Antibody variants against the beta sheet of CyaY

The surface this antibody covers is a stretch of beta sheet, with its adjoining loops and a little helix, on CyaY, an iron-sulfur cluster assembly protein from Buchnera aphidicola. The strands display methionine, isoleucine, alanine and tryptophan side chains among polar neighbors, while the loops are rich in asparagine and charged residues.

The target sequence is: MKINQSNFNIIYNKILFNIENYLDNFNSKNDIDYENNYQMMIISFSKTNKIIISKQESLKQIWLATRDNGYHFNYQNSNWICNRSKRNFWSILEESFYLQGKEKVNFKKFLK

The binder is an antibody Fv, and its starting sequences are: VH: QVQLVQSGAEVKKPGASVKVSCKASGYTFTSHGIHWVRQAPGQGLEWMGYIDPFDGETKYNEKFRGKATMTSDTSASTAYMELSSLRSDDTAVYYCARQAGGPLYLAYWGQGTTVTVSS VL: DIVMTQSPSTLSASVGDRVTITCKASQDLIFLLAWYQQKPGKAPKLLISDADILESGVPSRFSGSGSGTEFTLTISSLQPDDFATYFCQQTYDITLTFGQGTKLEIK

Modelled complex:
């Protein structure tokens, strides 16, 4: 499926919905708070340890920001692929939960 | 200690070009974005764009598209900004600044490079 | 582009005063806002990130607050070293935008 302006927001919002639904049912070791305004999702493990997921509509990219790293994802063959590492979004998000929040999550059901 | 050291002041005539350098030290150069910010005399701060030194990805403020060109040389740990077709209203101090990790605030700044364009 | 509007443009105050600078955004930033201090002839210096997180080495008399579209920088007891220009910057969108600045002058 080709990504365009009209379907980019739908695909992005579904990703945020899936994360939100996962976190609502996730039995975490530590407190996790999140905010989602469908432009940006912020996942907070502490005041200073956060994951920020945002969209860049003009670039048709998803951005993921951690304290130490920024990742930019392009849509390729129904996957979101980091331009820097060539890793998929869900794998990097799993790693970010582990590194930033000391939480082990499993997002494999969201892979295609 | 993160440092950004910029090239020295430049005096140019209208129509010329200038290339400002920003040499980074104290961290892995490819791990953080470099932003360029200008400040005209007596004015505020204006974002010009950024470059990701890892792969050369750039984003420009539309105002400066075609005016500014941002590049980097990873072997020299140096970012560059070239301004073309200089006009007198390009007279300003130009800063490079390093982004925080993923967040978009600018944690470290170069000392600034004054570019003066006069006939 | 996200428009950042600071007030006041100039503020005159005395050593020991409590001062407040306001920054308004044209859209909801959540808390993604930074504050900078700039002295004449110097580069800006980051003071506060994420609206209220004090940068390392910044005196505790500086504080930030706010969320959404309205943010404040407060200096609880003004010192001679604090006379400078202050800028807010939204960190929500990659097209970074700054407030026009607030010049804090000695009275």
């Amino acid at each position: 499926m080709k990504i365009n302006q009209s379907n980019f927001n739908i695909i992005y919002n579904k990703i945020l919905f899936n994360i939100e639904n996962y976190l609502d049912n996730f039995n975490s070791k530590n407190d996790i708070d999140y905010e989602n305004n469908y432009q940006m999702m912020i996942i907070s493990f502490s005041k200073t340890n956060k994951i920020i997921i945002s969209k860049q509509e003009s670039l048709k990219q998803i951005w993921l920001a951690t304290r130490d790293n920024g990742y930019h994802f392009n849509y390729q063959n129904s996957n979101w692929i980091c331009n820097r590492s060539k890793r998929n979004f869900w794998s990097i998000l799993e790693e970010s939960f582990y590194l930033q929040g000391k939480e082990k999550v499993n997002f494999k059901k969201f892979l295609k | 200690q993160v440092q950004l050291v910029q090239s020295g002041a430049e005096v140019k005539k209208p129509g010329a070009s200038v290339k400002v350098s920003c040499k980074a030290s104290g961290y892995t150069f490819t791990s953080h974005g470099i932003h360029w910010v200008r400040q005209a005399p007596g004015q505020g701060l204006e974002w010009m764009g950024y470059i990701d030194p890892f792969d050369g990805e750039t984003k420009y403020n539309e105002k400066f598209r075609g005016k500014a060109t941002m590049t980097s040389d990873t072997s020299a740990s140096t970012a560059y900004m070239e301004l073309s077709s200089l006009r007198s209203d390009d007279t300003a101090v130009y800063y490079c600044a390093r982004q925080a990790g993923g967040p978009l605030y600018l944690a470290y700044w170069g000392q600034g490079t004054t570019v003066t364009v006069s006939s | 582009d996200i428009v950042m509007t600071q007030s006041p443009s100039t503020l005159s105050a005395s050593v020991g005063d409590r001062v407040t600078i306001t920054c308004k955004a044209s859209q909801d930033l959540i808390f993604l806002l930074a504050w900078y201090q700039q002295k004449p002839g110097k580069a800006p210096k980051l003071l506060i990130s994420d609206a209220d997180i004090l940068e390392s080495g910044v005196p505790s008399r500086f504080s930030g607050s706010g969320s959404g579209t309205e943010f404040t920088l407060t200096i609880s007891s003004l010192q001679p070293d604090d006379f400078a220009t202050y800028f807010c910057q939204q960190t929500y969108d990659i097209t970074l935008t700054f407030g026009q600045g607030t010049k804090l002058e000695i009275k």

Every structure and binding effect described here comes from computation, with none measured in the lab. Residues are numbered sequentially along each chain, without an antibody numbering scheme. Binder residues carry the label VH or VL, and numbered residues without either label belong to CyaY.

In the starting model, VH CDR-H2 makes polar contacts with the target's Gln61, His72, Asn83 and Arg84, and the backbone of CDR-H3 hydrogen bonds to the backbone of Thr66 and Asn69. VL covers Met40, Ile42 and Trp63 and forms salt bridges with Lys47 and Lys50. Each design is made from, and compared with, the best one so far, called the parent.

The first design changes VH Pro103 to Phe in CDR-H3, and predicted affinity rises sharply. The proline only grazes Ala65, Thr66 and Arg67, whereas the phenylalanine rests against all three and reaches Ile52. VL Leu32 also gains contact with Ile52. The ring probably fills a space over the sheet that proline leaves open, joining the nonpolar surfaces of the two antibody chains. This design becomes the parent.

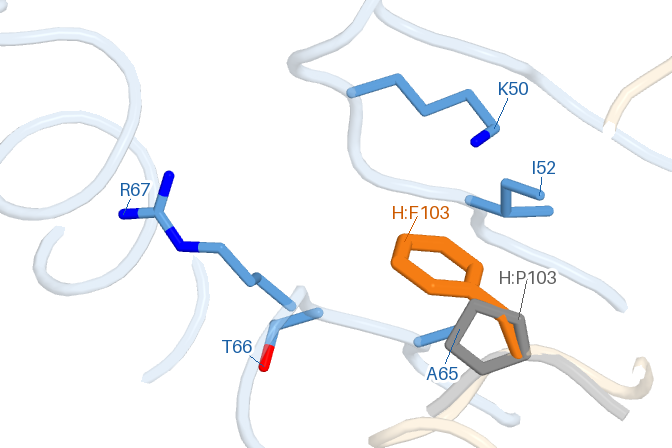
VH Pro103 to Phe beside Lys50, Ile52, Ala65, Thr66 and Arg67, with the old side chain in gray, the new one in orange and target residues in blue. Throughout, dashed lines are the polar contacts of just the one model drawn; the text follows the consensus of the predictions, so the two can differ.

Pairing VH Phe103 to His with VL Ile53 to Gln gives a much poorer predicted binder. In the parent, the phenylalanine covers the patch around Ile52, and the isoleucine, in CDR-L2, leans on Lys47 and Thr48. The variant cannot be placed reliably on CyaY, so its contacts are unknown. Both substitutions put polar groups where hydrocarbon meets the target, and either could be responsible.

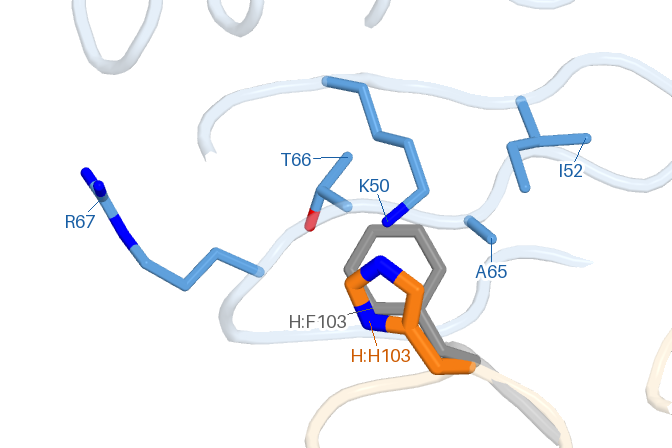
VH Phe103 to His, overlaid on the parent's pose, with target Lys50, Ile52, Ala65, Thr66 and Arg67.

Next come VH Ser31 to Asn and VH Phe103 to Arg, which together are predicted to impair binding severely. The serine, in CDR-H1, only skims Asn69, Gly70 and Arg84, so the phenylalanine has far more contact to lose. No trustworthy model of the complex emerges. Arginine would bring a positive charge to a nonpolar patch near Lys50 and Arg67, a plausible problem, though this pair alone cannot establish it.

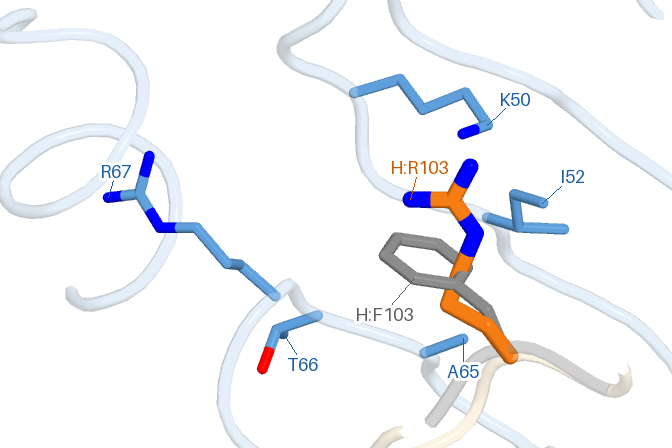
VH Phe103 to Arg, placed on the parent's pose among target Lys50, Ile52, Ala65 and Arg67.

With VH Phe103 to Ile alone, predicted affinity falls steeply. Isoleucine still meets Ile52, Thr66 and Arg67 but loses Ala65, and a new hydrogen bond from VH Tyr105 to Arg67 does not make up the difference. Being hydrophobic appears insufficient here. A shorter, branched side chain probably cannot cover the sheet as a broad, flat ring does.

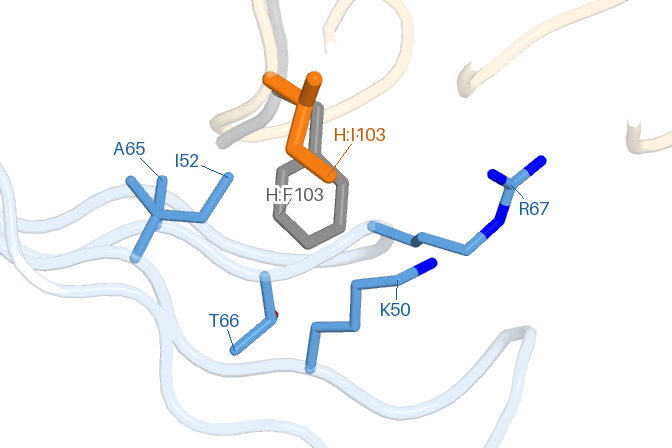
VH Phe103 to Ile beside target Ile52, Ala65, Thr66 and Arg67.

Changing VH Phe103 to Glu is predicted to be very harmful. The antibody adopts a different pose, in which position 103 leaves the Ile52 patch and the glutamate hydrogen bonds to Asn88, forms a salt bridge with Lys108 and touches Leu111. The original site presumably accommodates a buried carboxylate poorly. Attractive contacts at one residue mean little when the whole complex has shifted and fares worse.

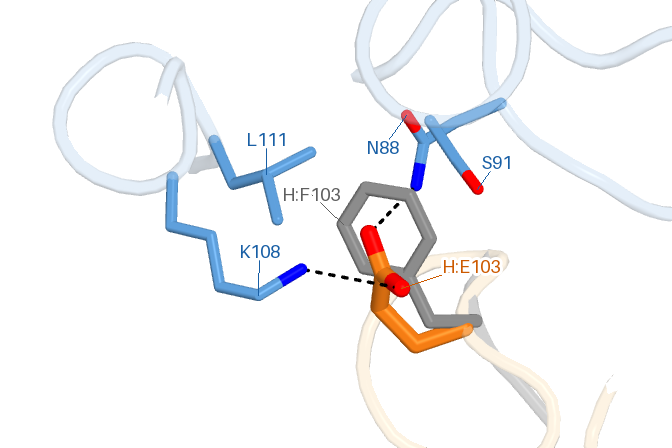
VH Phe103 to Glu, with the parent overlaid on the new pose, near target Asn88, Ser91, Lys108 and Leu111.

Elsewhere in CDR-H3, VH Ala100 to Gly leaves predicted affinity about the same. Both residues make only glancing contact with Arg67, which suggests that the alanine methyl group adds little to the interface. The parent keeps its alanine.

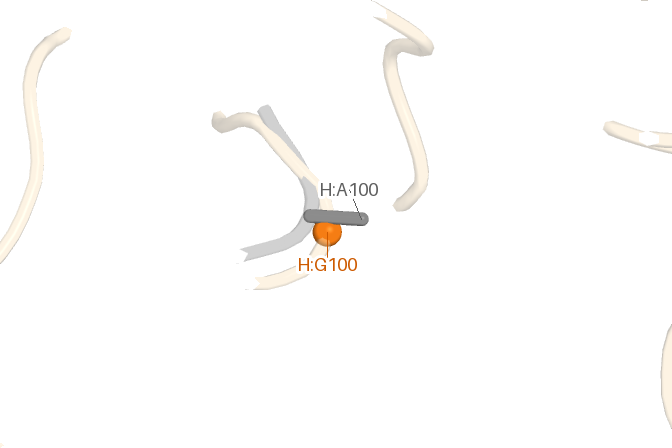
VH Ala100 to Gly, with no target residue near enough to be drawn.

The design with VL Ile53 to Phe is inferior by the score. Isoleucine lies against both Lys47 and Thr48 in a target loop, while phenylalanine retains only Thr48. A larger side chain can cover less of the target, and here the rigid ring seems to follow the loop less closely than the branched chain does.

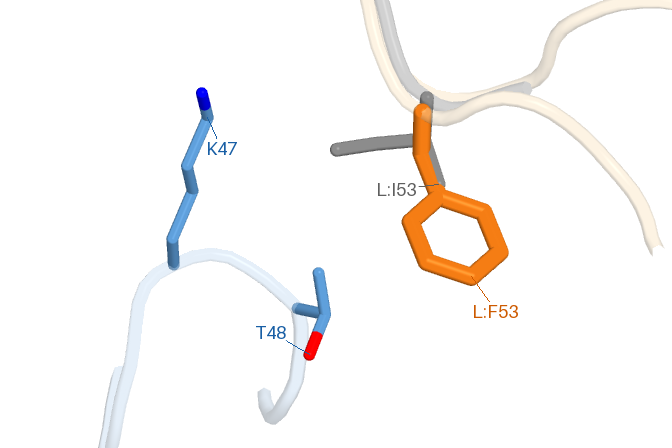
VL Ile53 to Phe next to target Lys47 and Thr48.

When VH Gly101 changes to Asp, predicted affinity falls a long way. This CDR-H3 glycine lightly brushes the stretch from Thr66 to Gly70, and the variant has no dependable placement. An added side chain may crowd the neighboring backbone hydrogen bonds of VH Gly102, and its charge may repel Asp68. Glycine could also be allowing a loop shape that aspartate disfavors.

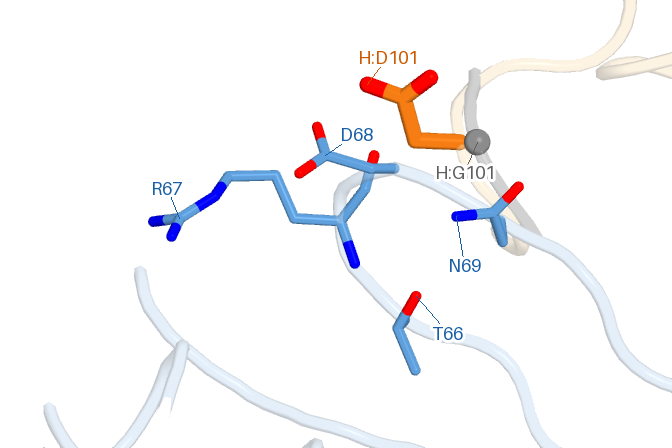
VH Gly101 to Asp, superimposed on the parent's pose beside target Thr66, Arg67, Asp68 and Asn69.

In CDR-L3, VL Ile94 to Leu is predicted to impair binding. The parent's isoleucine sits against Trp63. Leucine keeps that contact and adds Gln56, and VH Asp52 picks up a hydrogen bond to His72. These contacts do not explain the decline, and the isoleucine stays.

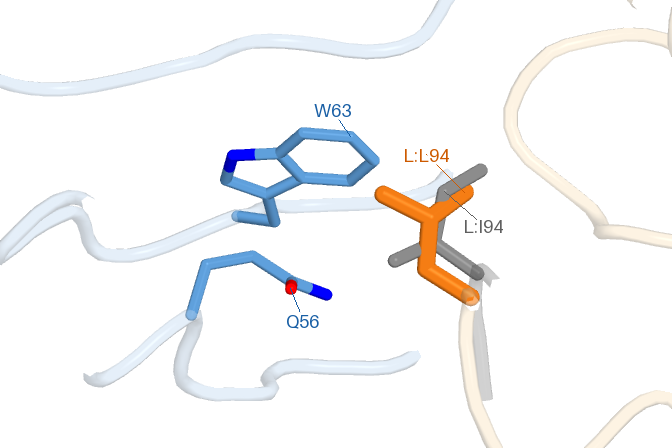
VL Ile94 to Leu with target Gln56 and Trp63.

On its own, VH Ser31 to Asn is predicted to be harmless, with no clear gain either. Asparagine remains at the fringe of Asn69, Gly70 and Arg84 and adds a faint touch on Asp68. It is not carried forward, but its neutrality points to the arginine at VH position 103 as the likely cause of the loss when the two were combined.

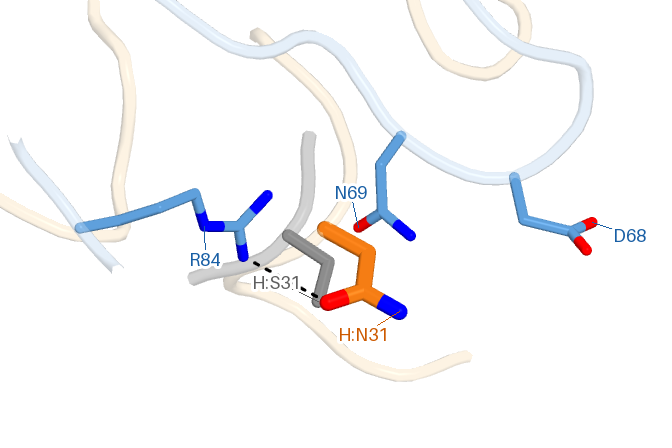
VH Ser31 to Asn near target Asp68, Asn69 and Arg84.

Combining VH Thr30 to Asn with VL Tyr92 to His yields a design far inferior by the score. In the parent, the CDR-H1 threonine makes a backbone hydrogen bond with Arg84, and the CDR-L3 tyrosine hydrogen bonds to Asn37 while lying against Met40. The variant's pose is too uncertain to tell which contacts survive, and the loss cannot be assigned to either substitution.

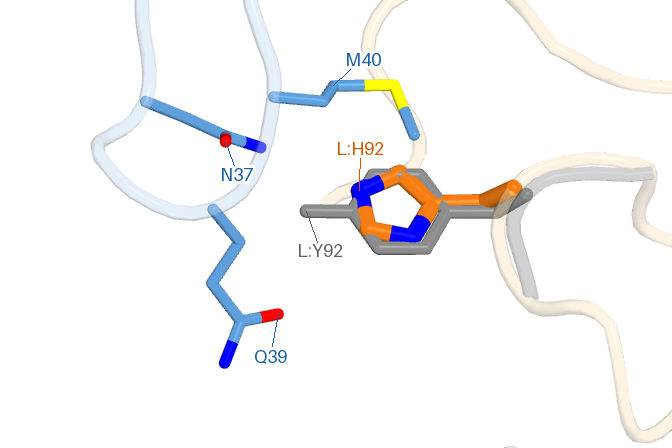
VL Tyr92 to His with target Asn37, Gln39 and Met40.

The single substitution VL Tyr92 to Asn makes a much poorer predicted binder. Asparagine still touches Met40, but the hydrogen bond to Asn37 is gone, even though VL Ile30 now contacts that residue. The small amide probably lacks both the reach of the tyrosine hydroxyl and the ring's broad surface for covering methionine.

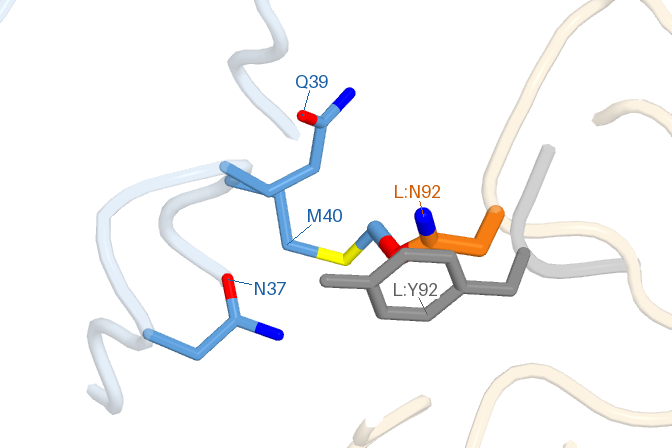
VL Tyr92 to Asn beside target Asn37, Gln39 and Met40.

At the same position, VL Tyr92 to Met lowers predicted affinity, though less drastically. Methionine likewise keeps Met40 and loses the bond to Asn37. Its longer, nonpolar side chain may partner Met40 better than asparagine can. Together, the two results suggest that tyrosine contributes through both packing and hydrogen bonding, and it remains in the parent.

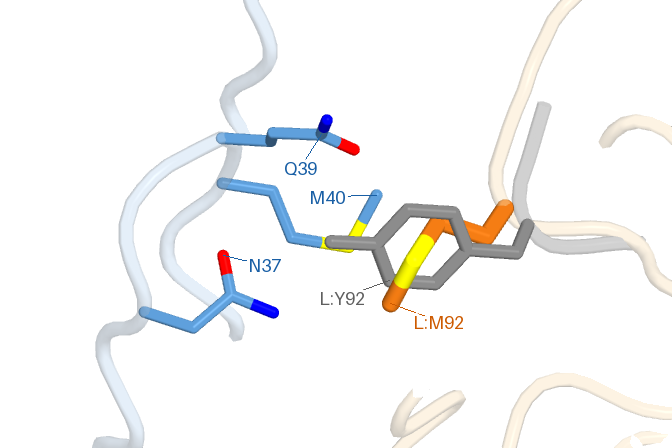
VL Tyr92 to Met alongside target Asn37, Gln39 and Met40.

A design carrying VL Leu32 to Phe and VL Ile53 to Leu is predicted to bind far more weakly. The parent's CDR-L1 leucine nestles among Met40, Ile42 and Ile52, while its CDR-L2 isoleucine meets Lys47 and Thr48. No convincing pose is found for the variant. A ring may be too bulky at the first site, but altered branching at the second could also matter.

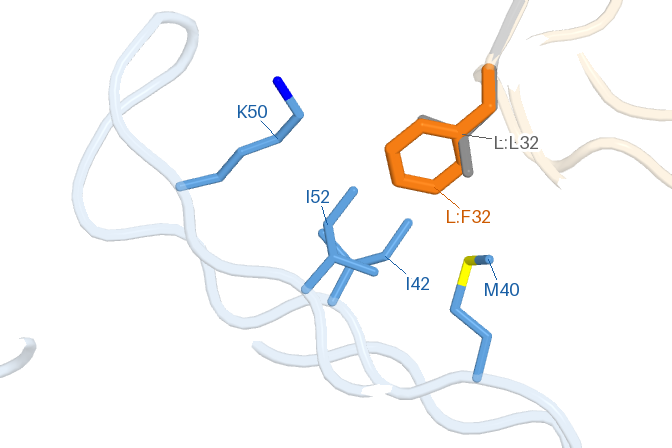
VL Leu32 to Phe, overlaid on the parent's pose with target Met40, Ile42, Lys50 and Ile52.

With VH Ser31 to Lys and VL Ile30 to Met, predicted affinity rises. The lysine makes a backbone hydrogen bond with Arg84, which the serine only grazes. In CDR-L1, methionine keeps the isoleucine's contact with Ile42 and extends to Glu35 and Met40, plausibly because a long, flexible chain can spread across the strands. Neither substitution is tested alone, so the gain belongs to the pair, and both enter the new parent.

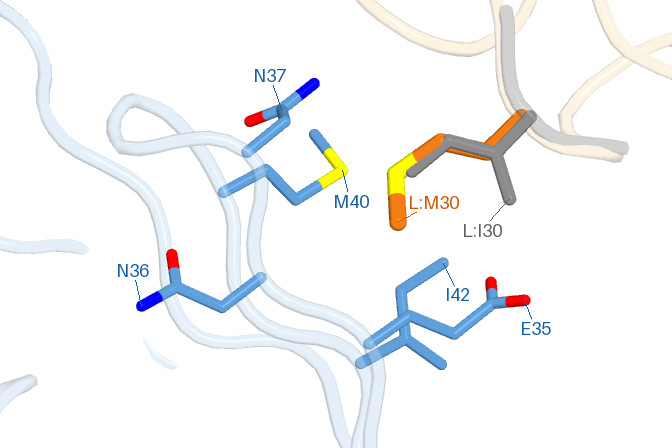
VL Ile30 to Met near target Glu35, Asn37, Met40 and Ile42.

On this parent, VL Leu32 to Phe by itself is predicted to be highly damaging. Leucine's contacts with Met40, Ile42 and Ile52 give way to a complex that cannot be modelled with confidence. This substitution is therefore enough for a large loss without any change in CDR-L2. The space probably fits leucine closely, especially as VH Phe103 also converges on Ile52.

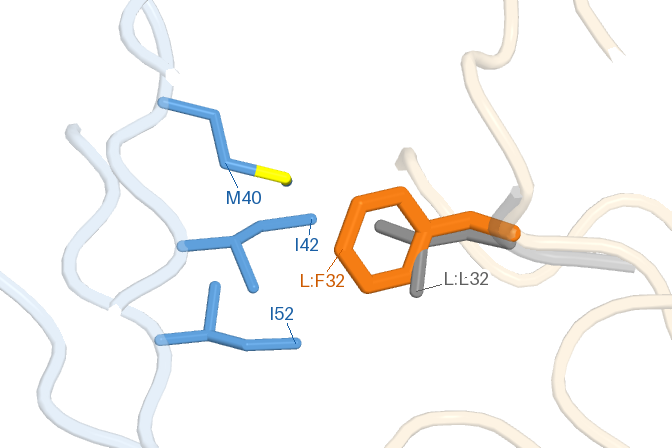
VL Leu32 to Phe, set on the parent's pose among target Met40, Ile42 and Ile52.

In CDR-H2, VH Glu57 to Gln is predicted to improve binding. Glutamate hydrogen bonds to Gln61 and His72. Glutamine keeps the bond to Gln61, and VH Asp52 takes over as the partner of His72. Removing a charge from a loop that also carries VH Asp52 and VH Asp55 may ease repulsion or the cost of shedding water. The new His72 bond is no guarantee of improvement, since it also appears with VL Ile94 to Leu. The glutamine is kept.

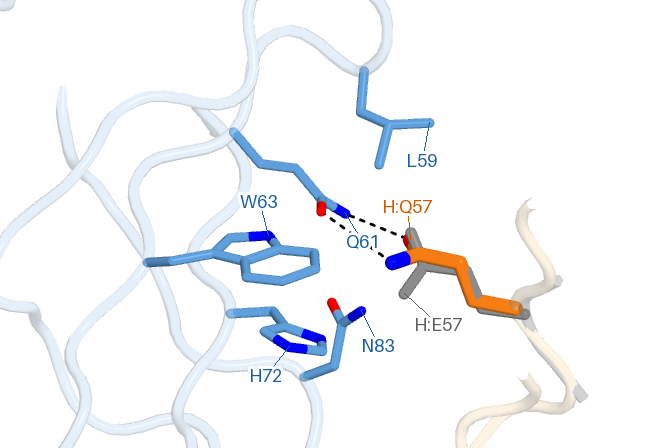
VH Glu57 to Gln with target Leu59, Gln61, Trp63, His72 and Asn83.

That design is the best overall, combining VH Ser31 to Lys, VH Glu57 to Gln, VH Pro103 to Phe and VL Ile30 to Met. It is a far better predicted binder than the start, and its interface is modelled with confidence.

Its sequences are: VH: QVQLVQSGAEVKKPGASVKVSCKASGYTFTKHGIHWVRQAPGQGLEWMGYIDPFDGQTKYNEKFRGKATMTSDTSASTAYMELSSLRSDDTAVYYCARQAGGFLYLAYWGQGTTVTVSS VL: DIVMTQSPSTLSASVGDRVTITCKASQDLMFLLAWYQQKPGKAPKLLISDADILESGVPSRFSGSGSGTEFTLTISSLQPDDFATYFCQQTYDITLTFGQGTKLEIK

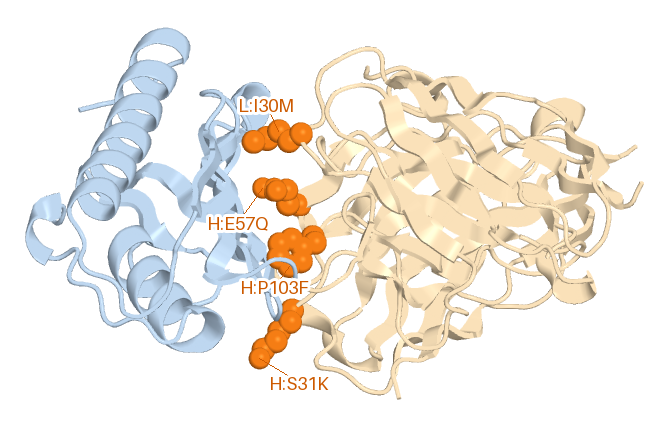
The whole final complex, with CyaY in pale blue, the antibody in pale orange and the side chains that differ from the start as orange spheres.

Against this face of CyaY, the predictions favor closely fitted nonpolar cover for Met40, Ile42, Ile52 and Ala65. That means a phenyl ring at VH position 103, leucine at VL position 32, and a tyrosine at VL position 92 that can also hydrogen bond to Asn37. Isoleucine is preferred at VL positions 53 and 94, against the Lys47 loop and Trp63 respectively. Methionine at VL position 30 is favored in company with lysine at VH position 31, although the lysine's bond to Arg84 is not among the final model's main contacts.

Around that center, the favored design keeps its polar partners. VL Asp50 and VL Asp52 pair with Lys50 and Lys47, and the backbone of VH Gly102 bonds to Thr66 and Asn69. VH Asp52, VH Phe54 and VH Asp55 engage the loop bearing Asn83 and Arg84, while a neutral amide at VH position 57 meets Gln61. The predictions argue against charged or smaller aliphatic side chains at VH position 103, aspartate in place of VH Gly101, phenylalanine at VL positions 32 and 53, and giving up VL Tyr92.